# Reading a nanobody interface on an Immunity 22 family protein, mutation by mutation

The target is an Immunity 22 family protein from Bacillota, and the sequence used here may be only one domain of it. Immunity proteins typically protect bacteria from toxins. The binder is a nanobody of 113 residues, numbered sequentially along the chain rather than by an antibody scheme. Every structure and every ranking below is computed, not measured, so each statement about binding is a prediction.

Target sequence: MEKEGVVSLWLGNMESEDFLEDYFSIKYTDDGDSIPSPFIKDFHICMYDIDEDFIEKEFYLKRSDNLEALLTGCSYEEVVIPQMKRFASNTLEMKYNTIIMIYNYEYSGEITNKNENLYEMKYIGAVSYK

Starting design: DVQLQASGGGSVQAGGSLRLSCVASQNIEEFFGMGWYRQVPGSQRERVALIGYVNIKYAGSVEGRFTISRDNAKNSIYLQMNNLKPEDSAVYYCRAVDDDSYWGQGTQVTVSS

The predicted pose of the binder on its target:
Amino acid sequence: MEKEGVVSLWLGNMESEDFLEDYFSIKYTDDGDSIPSPFIKDFHICMYDIDEDFIEKEFYLKRSDNLEALLTGCSYEEVVIPQMKRFASNTLEMKYNTIIMIYNYEYSGEITNKNENLYEMKYIGAVSYK
Amino acid sequence: DVQLQASGGGSVQAGGSLRLSCVASQNIEEFFGMGWYRQVPGSQRERVALIGYVNIKYAGSVEGRFTISRDNAKNSIYLQMNNLKPEDSAVYYCRAVDDDSYWGQGTQVTVSS
């Protein structure tokens, strides 16, 4: 659901930055029809509820269970990081190397985890940033 | 343990340029990012620029004037500072972002009117 002043967070593990770029790639059939990105398909997201300009994503070469370290540099970090730490704890139960944040969007889908051979993604939650 | 050595500070007139360097004692690709922060006595450190694996961010007050860059082969980041203003005067610190972040000793930048 589009929701101004809210940011939704996913954390995951991927093999490379190129994999993360492909995870958001739109592909086309031979007939020219678009195929939603794997991210959109995985979490059953309505594309009308998000603005691609408000997607922030990051990949790291190593994994961490430190939420503040993973989120350093995100937009509105001085508000977002403290709120996420309060919501999800600064020490995570697993280590992650991939971050996806969607600003002005509150995820309300039932799918919170995707575990595949080459990647995993977990929806963590949403906080206010304004 | 990670050691960061910042250098390149100095005195310059307004409108001038300086280039800061920060050399790390290990492979910088293993950090979650590196950046430059600055501090004026009596104030908190503020982020000036951050270079992550994918993204680069600047403070609004320096955007368009400062450029952060990375040379992985030299384990170094740089801050090219152009069109310097008196309000840019501060001690500049290099940071490597990790679970426990690492900080270099500062280098003084002084911009005179």
């Amino acid at each position: 659901m589009e929701k101004e002043g809210v940011v939704s967070l996913w954390l995951g593990n991927m093999e490379s930055e190129d994999f993360l770029e492909d995870y958001f790639s739109i592909k086309y059939t031979d007939d020219g029809d678009s195929i939603p990105s794997p991210f959109i398909k995985d979490f059953h997201i309505c594309m009308y509820d998000i603005d691609e300009d408000f997607i922030e994503k990051e990949f790291y070469l190593k994994r961490s269970d430190n939420l503040e370290a993973l989120l350093t540099g995100c937009s509105y970090e001085e508000v977002v990081i403290p709120q996420m730490k309060r919501f999800a704890s600064n020490t995570l139960e697993m280590k992650y190397n991939t971050i996806i944040m969607i600003y002005n969007y509150e995820y309300s889908g039932e799918i919170t985890n995707k575990n595949e051979n080459l990647y995993e993604m977990k929806y963590i939650g949403a906080v206010s940033y304004k | 343990d990670v050691q960061l050595q910042a250098s390149g500070g100095g005195s310059v007139q307004a409108g001038g340029s300086l280039r800061l360097s920060c050399v790390a004692s290990q492979n910088i690709e293993e950090f979650f990012g590196m950046g430059w922060y600055r501090q004026v006595p009596g104030s908190q450190r503020e982020r000036v620029a951050l270079i992550g694996y994918v993204n680069i961010k600047y403070a609004g007050s320096v955007e368009g004037r400062f450029t952060i860059s990375r040379d992985n082969a030299k384990n170094s980041i740089y801050l090219q500072m152009n069109n310097l203003k008196p309000e840019d005067s501060a001690v500049y610190y290099c940071r490597a972002v990790d679970d426990d972040s690492y900080w270099g000793q500062g280098t003084q930048v002084t911009v005179s009117s």

The site on the target combines a strand (K57 to Y60), the loop after it (L61 to N66), a helix end (A69, L70) and a second loop (T72 to Y76). E17 and E77 lie on helices at its edges. It mixes greasy surface with charge: E17, E58, D65 and E77 are acidic, while K57 and K62 are basic.

In the starting design, the binder's F32 in CDR1 rests against target Y60, K62, S64 and A69, and the backbone of binder E30 hydrogen-bonds to K62. In CDR2, L50 contacts T72, Y53 covers F59 and L61, V54 touches E17 and E58, N55 hydrogen-bonds around K57 and E58, and K57 pairs with E56. In CDR3, V97 meets T72, D98 pairs with K62, and D99 bonds to S64 and N66 despite sitting near the like-charged D65. Framework R47 pairs with E77. This design is the first baseline.

## F to Y at position 32, N to S at position 55, S to D at position 101

This design ranks worse than the baseline, which stays in place. Binder Y32 keeps all the contacts of F32 and adds a hydrogen bond to target S64. S55 keeps the bond to E58 but loses the one to the backbone of target K57. D101, like S101 before it, has no steady contact, and D99 no longer rests against N66. The shorter side chain at 55 may reach less of the strand, but the three mutations cannot be separated.

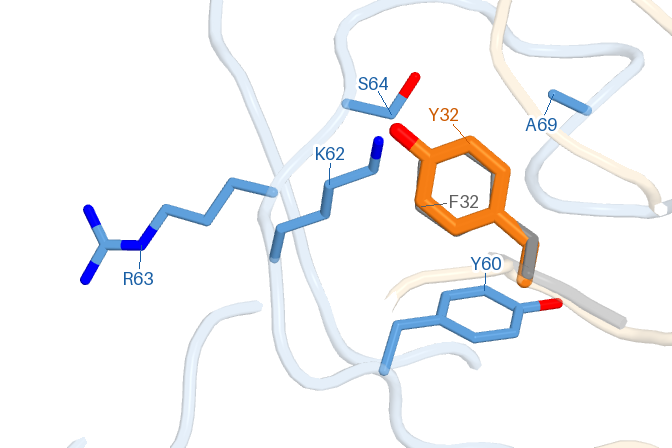
Binder position 32 changed from F (gray) to Y (orange), with target residues Y60, K62, R63, S64 and A69 in blue. These views use one predicted model apiece and draw its polar contacts as dashes; some don't hold up in repeat predictions, and the text doesn't count them.

## F to Y at position 32, K to R at position 57, D to E at position 99

Predicted affinity is lower, and the baseline is unchanged. Y32 again keeps its packing, this time bonding to the backbone of target R63. R57 holds the salt bridge with E56 and the bond to the backbone of G73, but loses S75. E99 keeps its bonds to S64 and N66 without the packing against N66, and N55 loses its bond to E58. Both charges are preserved, so charge alone probably does not settle the ranking.

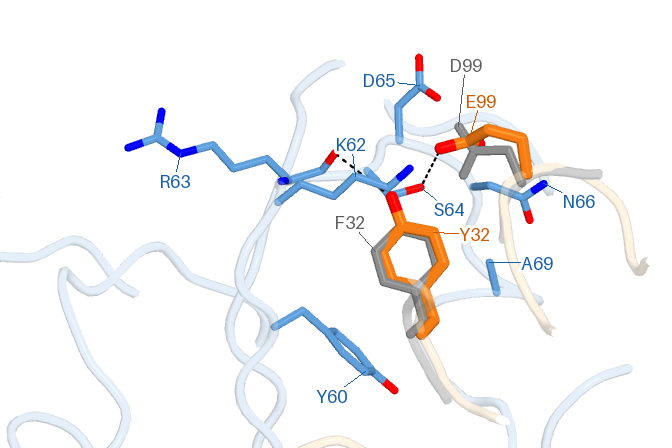
Binder mutations F to Y at position 32 and D to E at position 99, near target residues Y60, K62, R63, S64, D65, N66 and A69.

## F to L at position 32, G to R at position 52, V to K at position 54

This design ranks better and becomes the new baseline, so L32, R52 and K54 are carried forward. L32 still covers target Y60, K62 and A69, though not S64. At position 52, G had only slight contact with E58; R forms a salt bridge with E58, hydrogen-bonds to Y60 and the backbone of T72, and rests against Y60 and G73. K54 pairs with E17 but gives up V54's contacts with E58, including a backbone hydrogen bond. V97 also gains A69. Two new positive charges meeting acidic residues plausibly help, though the credit cannot be divided.

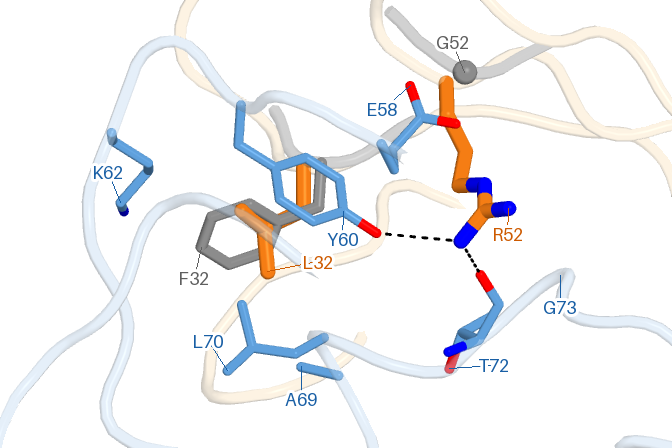
Binder mutations F to L at position 32 and G to R at position 52, beside target residues E58, Y60, K62, A69, L70, T72 and G73.

## R to W at position 52

Alone, this mutation ranks far worse, and R52 stays. W52 still lies against target Y60 and G73, but the salt bridge with E58 and the hydrogen bonds to Y60 and T72 are gone. Binder K57 swaps its partners E56 and S75 for E77 and the backbone of C74, Y53 gains a bond to E17, and V97 loses T72. The likely reason is that a bulky aromatic ring cannot replace a positive charge facing E58.

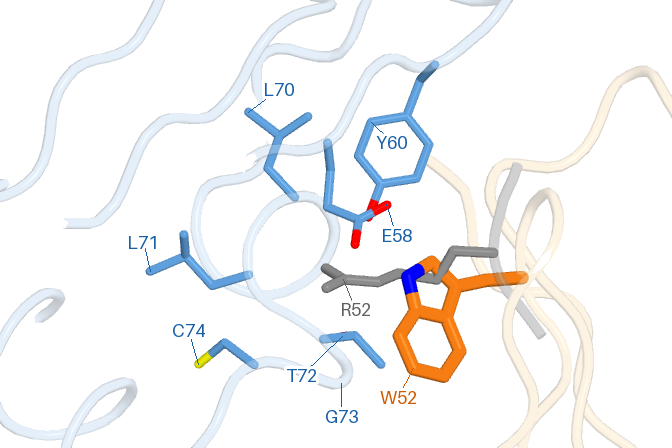
Binder position 52 changed from R to W, with target residues E58, Y60, L70, L71, T72, G73 and C74.

## Y to N at position 53, N to S at position 55, K to D at position 57

This design ranks about level with the baseline, which is kept. Y53 had rested against target E17, F59 and L61; N53 instead hydrogen-bonds to E17 and the backbone of F59. S55 bonds to E58, where N55 only packed. D57 loses K57's salt bridge with E56 and bond to S75. Elsewhere, R52 bonds to the backbone of G73, and K54 adds contacts with L20 and E58. New polar contacts may offset the lost ones, but the mutations are not isolated.

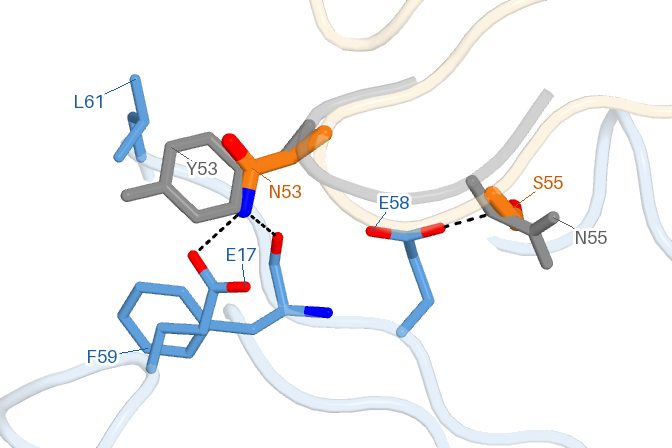
Binder mutations Y to N at position 53 and N to S at position 55, near target residues E17, E58, F59 and L61.

## Y to A at position 53, K to N at position 54, D to E at position 99

Predicted affinity is far lower, so none of these is kept. A53 loses all the side-chain packing of Y53, leaving a backbone hydrogen bond to target E58. N54 still touches and bonds to E17, and its backbone bonds to E58, but the salt bridge is gone. E99 loses the bond to S64 and the packing on N66. L32 trades K62 for S64 and L70, and K57 trades E56 for G73. The combined loss of bulk and charge may explain the drop, with no single mutation to blame.

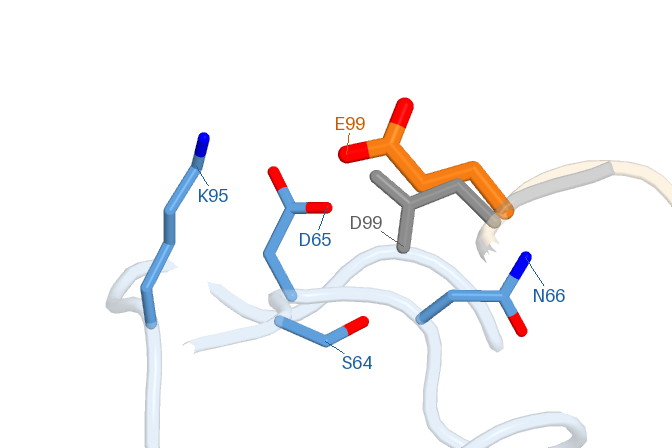
Binder position 99 changed from D to E, with target residues S64, D65, N66 and K95.

## Y to V at position 53

On its own, this mutation leaves the ranking essentially unchanged, and Y53 stays in the baseline. V53 contacts target F59 and Y60 but no longer reaches E17 or L61. L32 picks up S64, while K57 leaves E56 and S75 for G73 and the backbone of C74. A smaller greasy side chain is apparently enough against this strand.

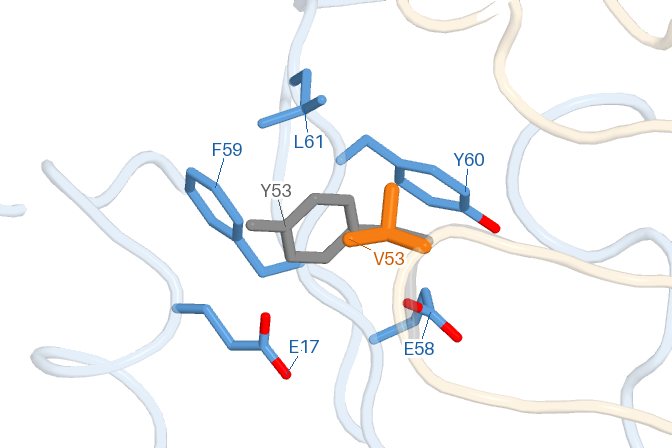
Binder position 53 changed from Y to V, with target residues E17, E58, F59, Y60 and L61.

## L to I at position 32, Y to S at position 53, V to N at position 97

The design ranks far worse, and the baseline holds. I32 loses target K62 while keeping Y60 and A69. S53 bonds to the backbone of F59, contacts Y60 and bonds through its own backbone to E58. N97 has only a marginal contact with A69 and none with T72, where V97 met both. D98 also loses its salt bridge with K62; K57 swaps E56 and S75 for G73 and C74, and R52 gains T72. Polar N is probably a poor match for the greasy A69, but the other two mutations may share the cost.

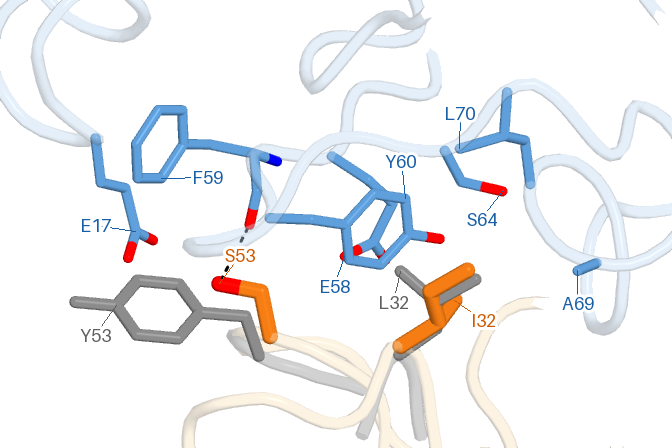
Binder mutations Y to S at position 53 and L to I at position 32, near target residues E17, E58, F59, Y60, S64, A69 and L70.

## L to T at position 50, R to F at position 52, K to G at position 57

This design ranks far worse, and the baseline is untouched. The modelled placement of the binder is too uncertain to read contacts from, so they cannot explain the result. What is known is what the baseline had at stake: L50 against target T72, R52 paired with E58, and K57 paired with E56. Losing two positive charges near those acidic residues is a plausible contributor.

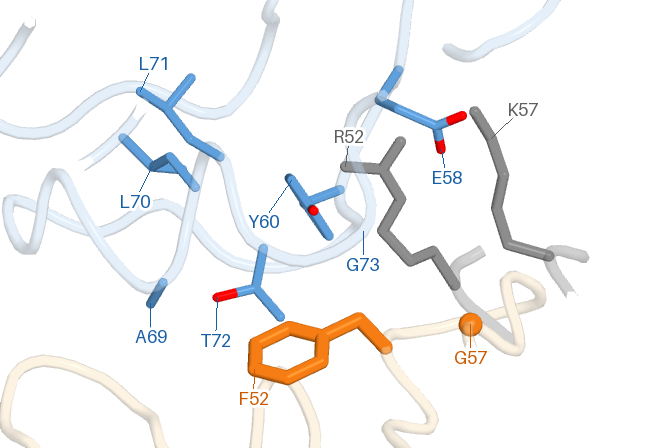
Binder mutations R to F at position 52 and K to G at position 57, beside target residues E58, Y60, A69, L70, L71, T72 and G73.

## Y to F at position 53

Predicted affinity is about the same, and Y53 remains. F53 keeps the contacts with target E17, F59 and L61 and adds a backbone hydrogen bond to E58. L32 gains S64, and K57 exchanges its salt bridge with E56 for a bond to the backbone of C74. The two side chains differ only by a hydroxyl, which has no listed bond in the baseline and seems dispensable.

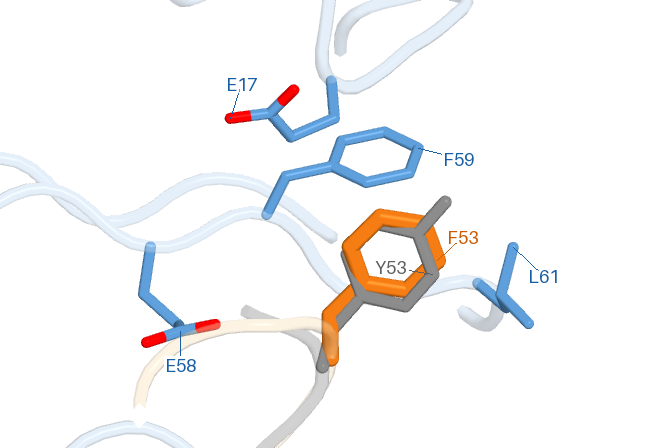
Binder position 53 changed from Y to F, with target residues E17, E58, F59 and L61.

## E to F at position 30, R to S at position 52, N to P at position 55

This design ranks worse, and the baseline carries on. F30 finds a new contact with target L61, where E30 had only grazed K62. S52 keeps faint contact with E58, Y60 and T72, without the salt bridge or hydrogen bonds of R52. P55 leaves E58 for a slight contact with target I55, and K57 loses its bond to S75. Small, uncharged S offers nothing to pair with E58, which may outweigh the gain at position 30.

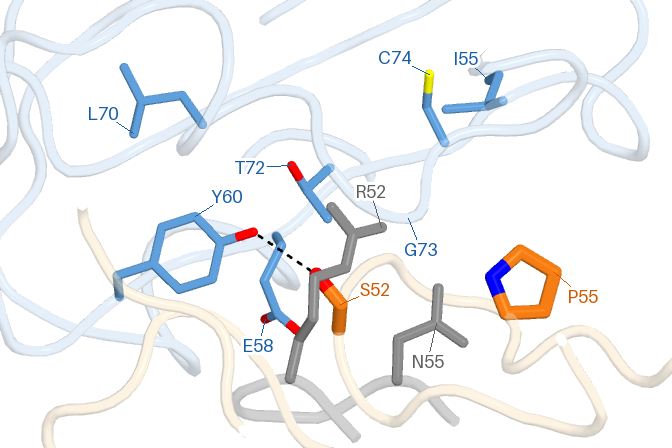
Binder mutations R to S at position 52 and N to P at position 55, near target residues I55, E58, Y60, L70, T72, G73 and C74.

## K to L at position 54

This single mutation ranks better, and L54 joins L32 and R52 in the new baseline. K54 had paired with target E17. L54 gives up that salt bridge but lies against E17, K57, E58 and F59, and its backbone hydrogen-bonds to E58. E29 now touches L61, and R52 adds T72 packing and a bond to the backbone of G73. Against that, K57 loses E56 and S75, and V97 loses A69. Broader greasy contact appears to be worth more here than one salt bridge.

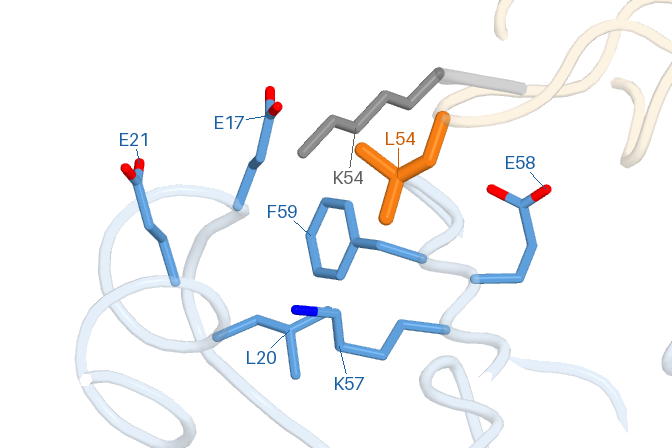
Binder position 54 changed from K to L, with target residues E17, L20, E21, K57, E58 and F59.

## L to R at position 54

The design ranks worse, so L54 stays. R54 regains a salt bridge with target E17 but touches only that residue, losing K57, E58, F59 and the backbone bond to E58. K57 recovers E56 and S75 and N55 packs on E58, while E29 loses L61 and R52 loses its newer contacts with T72 and G73. As with K54, a positive charge seems not to make up for the lost packing.

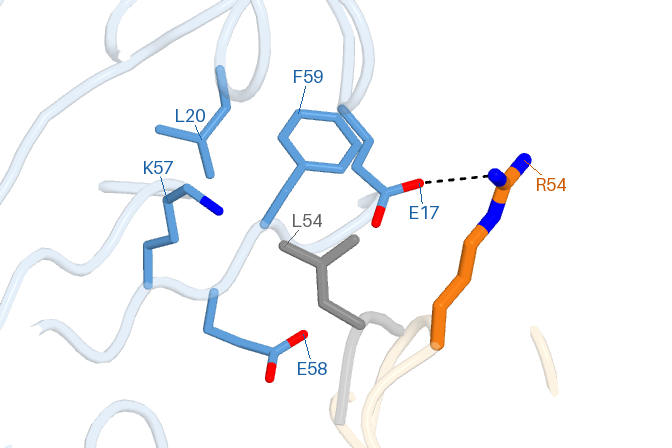
Binder position 54 changed from L to R, with target residues E17, L20, K57, E58 and F59.

## R to L at position 52, Y to K at position 53, D to Y at position 98

Predicted affinity is far lower, and the baseline stands. L52 keeps only its packing against target E58. K53 retains the contacts of Y53 and adds a salt bridge with E17. Y98 rests on K62 but cannot pair with it as D98 did, although E30 now forms a salt bridge there. V97 gains A69, L32 loses K62, and K57 loses G73 and C74. The missing charge at 52 is a likely factor, though not an isolated one.

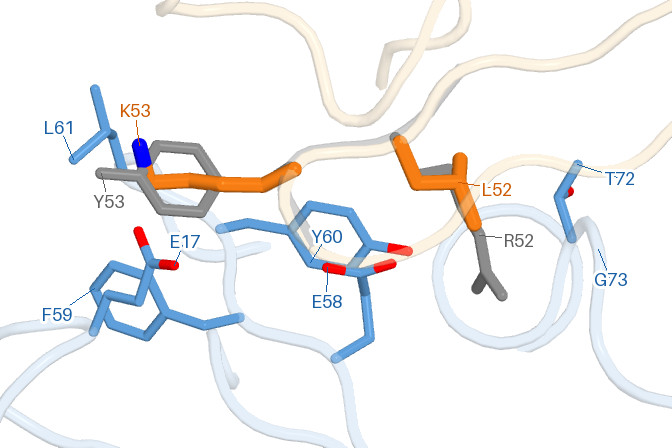
Binder mutations R to L at position 52 and Y to K at position 53, near target residues E17, E58, F59, Y60, L61, T72 and G73.

## R to N at position 52, N to H at position 55, K to I at position 57

This design ranks far worse and is set aside. N52 still hydrogen-bonds to target E58 and the backbone of T72, but loses the salt bridge, Y60 and G73. H55 reproduces the bonds of N55 to E58 and the backbone of K57. I57 keeps G73 but not the baseline's bond to C74 or salt bridge with E77. E29 loses L61, while V97 gains A69. Polarity without charge at 52 may be too little opposite E58.

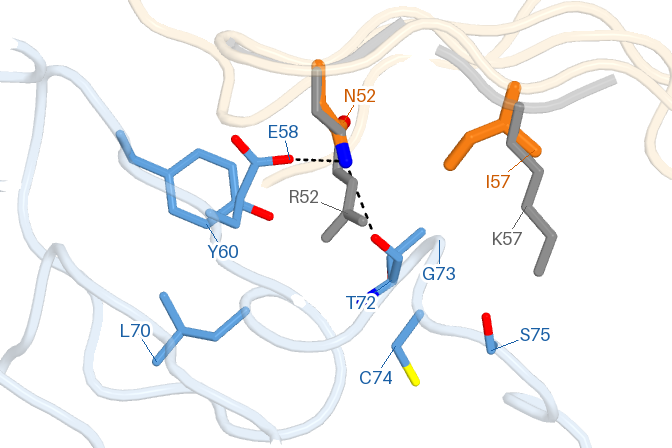
Binder mutations R to N at position 52 and K to I at position 57, beside target residues E58, Y60, L70, T72, G73, C74 and S75.

## L to Y at position 50

The ranking barely moves, and L50 is retained. Y50 keeps target T72 and adds G73. R52 loses its packing on T72 and its bond to that residue's backbone, R47 packs against E77, and K57 trades G73 for E56 and S75. The larger ring's extra contact may simply be balanced by what R52 gives up.

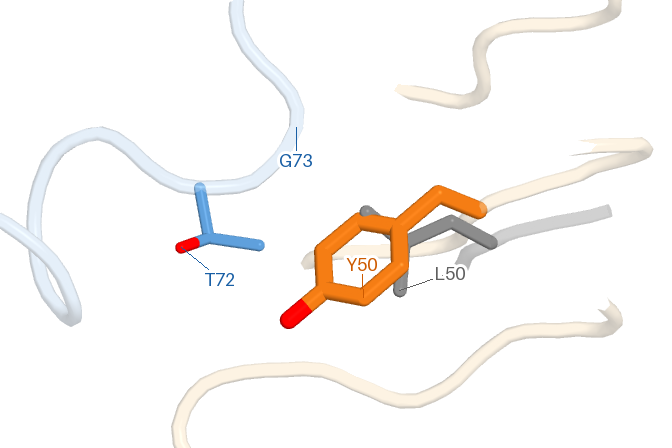
Binder position 50 changed from L to Y, with target residues T72 and G73.

## K to M at position 57

This mutation ranks about equal to the baseline, which keeps K57. M57 has only glancing contact with target E56, G73 and S75, and loses the salt bridge with E77 and the bond to the backbone of C74. R47, already paired with E77, now packs against it too. The charge at 57 therefore seems to add little.

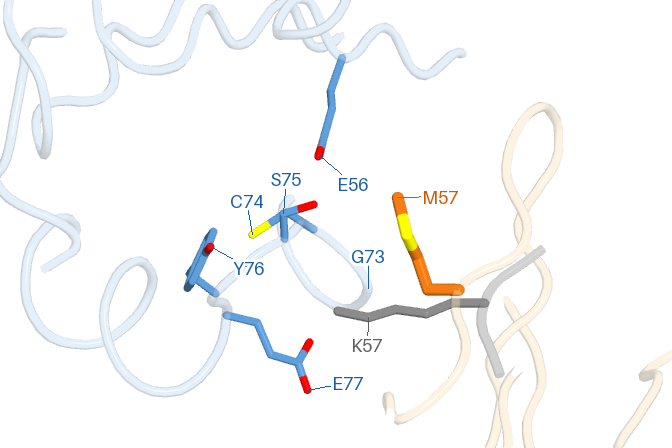
Binder position 57 changed from K to M, with target residues E56, G73, C74, S75, Y76 and E77.

## Y to I at position 53, V to I at position 97, D to G at position 99

Predicted affinity is about the same, so the baseline does not change. I53 contacts target F59, and its backbone bonds to E58. I97 touches both A69 and T72, where V97 had only T72. G99 keeps just the backbone bond to N66, losing S64 but also D65's like-charged neighbor. L32 loses K62, and R52 loses its packing on T72. Added greasy contact at 97 may offset losses elsewhere, but this is not isolated.

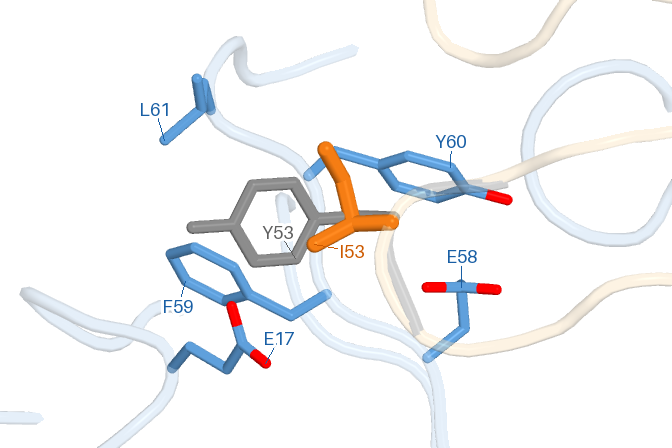
Binder position 53 changed from Y to I, with target residues E17, E58, F59, Y60 and L61.

## The overall best design

The best design is the starting one with F to L at position 32, G to R at position 52 and V to L at position 54. It ranks far better than the start, and its modelled interface is confident.

Final design: DVQLQASGGGSVQAGGSLRLSCVASQNIEEFLGMGWYRQVPGSQRERVALIRYLNIKYAGSVEGRFTISRDNAKNSIYLQMNNLKPEDSAVYYCRAVDDDSYWGQGTQVTVSS

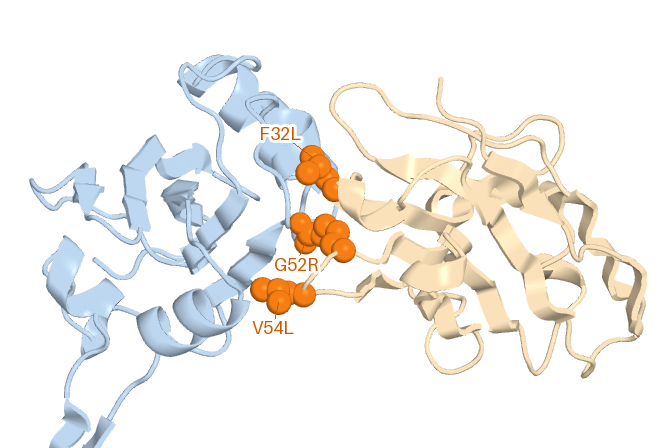
The whole complex, with the target in pale blue, the binder in pale orange, and the side chains that differ from the start as orange spheres.

## What this target wants from a binder

The predictions favor a positively charged R at binder position 52, where it can pair with target E58 and bond to Y60 and the T72 to G73 loop. W alone is far worse there, and F, S, L and N all appear in designs that rank lower, though alongside other mutations.

Position 54 favors a greasy side chain that spreads over E17, K57, E58 and F59. L outranks both K and R in single swaps, so a salt bridge with E17 is a poor trade.

Position 53 is tolerant: F and V alone match Y. Designs with A, S or K there rank far worse, but always with other mutations. Position 50 accepts Y as well as L, and position 57 accepts M, so neither seems to need its exact side chain.

The rest is less certain. L at position 32 arrives in a successful combination, while Y and I appear only in weaker-ranked ones. At 97, greasy V or I looks safer than N beside A69 and T72. D98 pairs with K62 and is worth keeping, since its one replacement falls in a far worse design. At 99, E appears only in lower-ranked designs, yet G is tolerated in one combination, so the need for D is unproven. Above all, the predictions favor keeping the charge opposite E58 and avoiding the exchange of broad packing at 54 for a lone charge.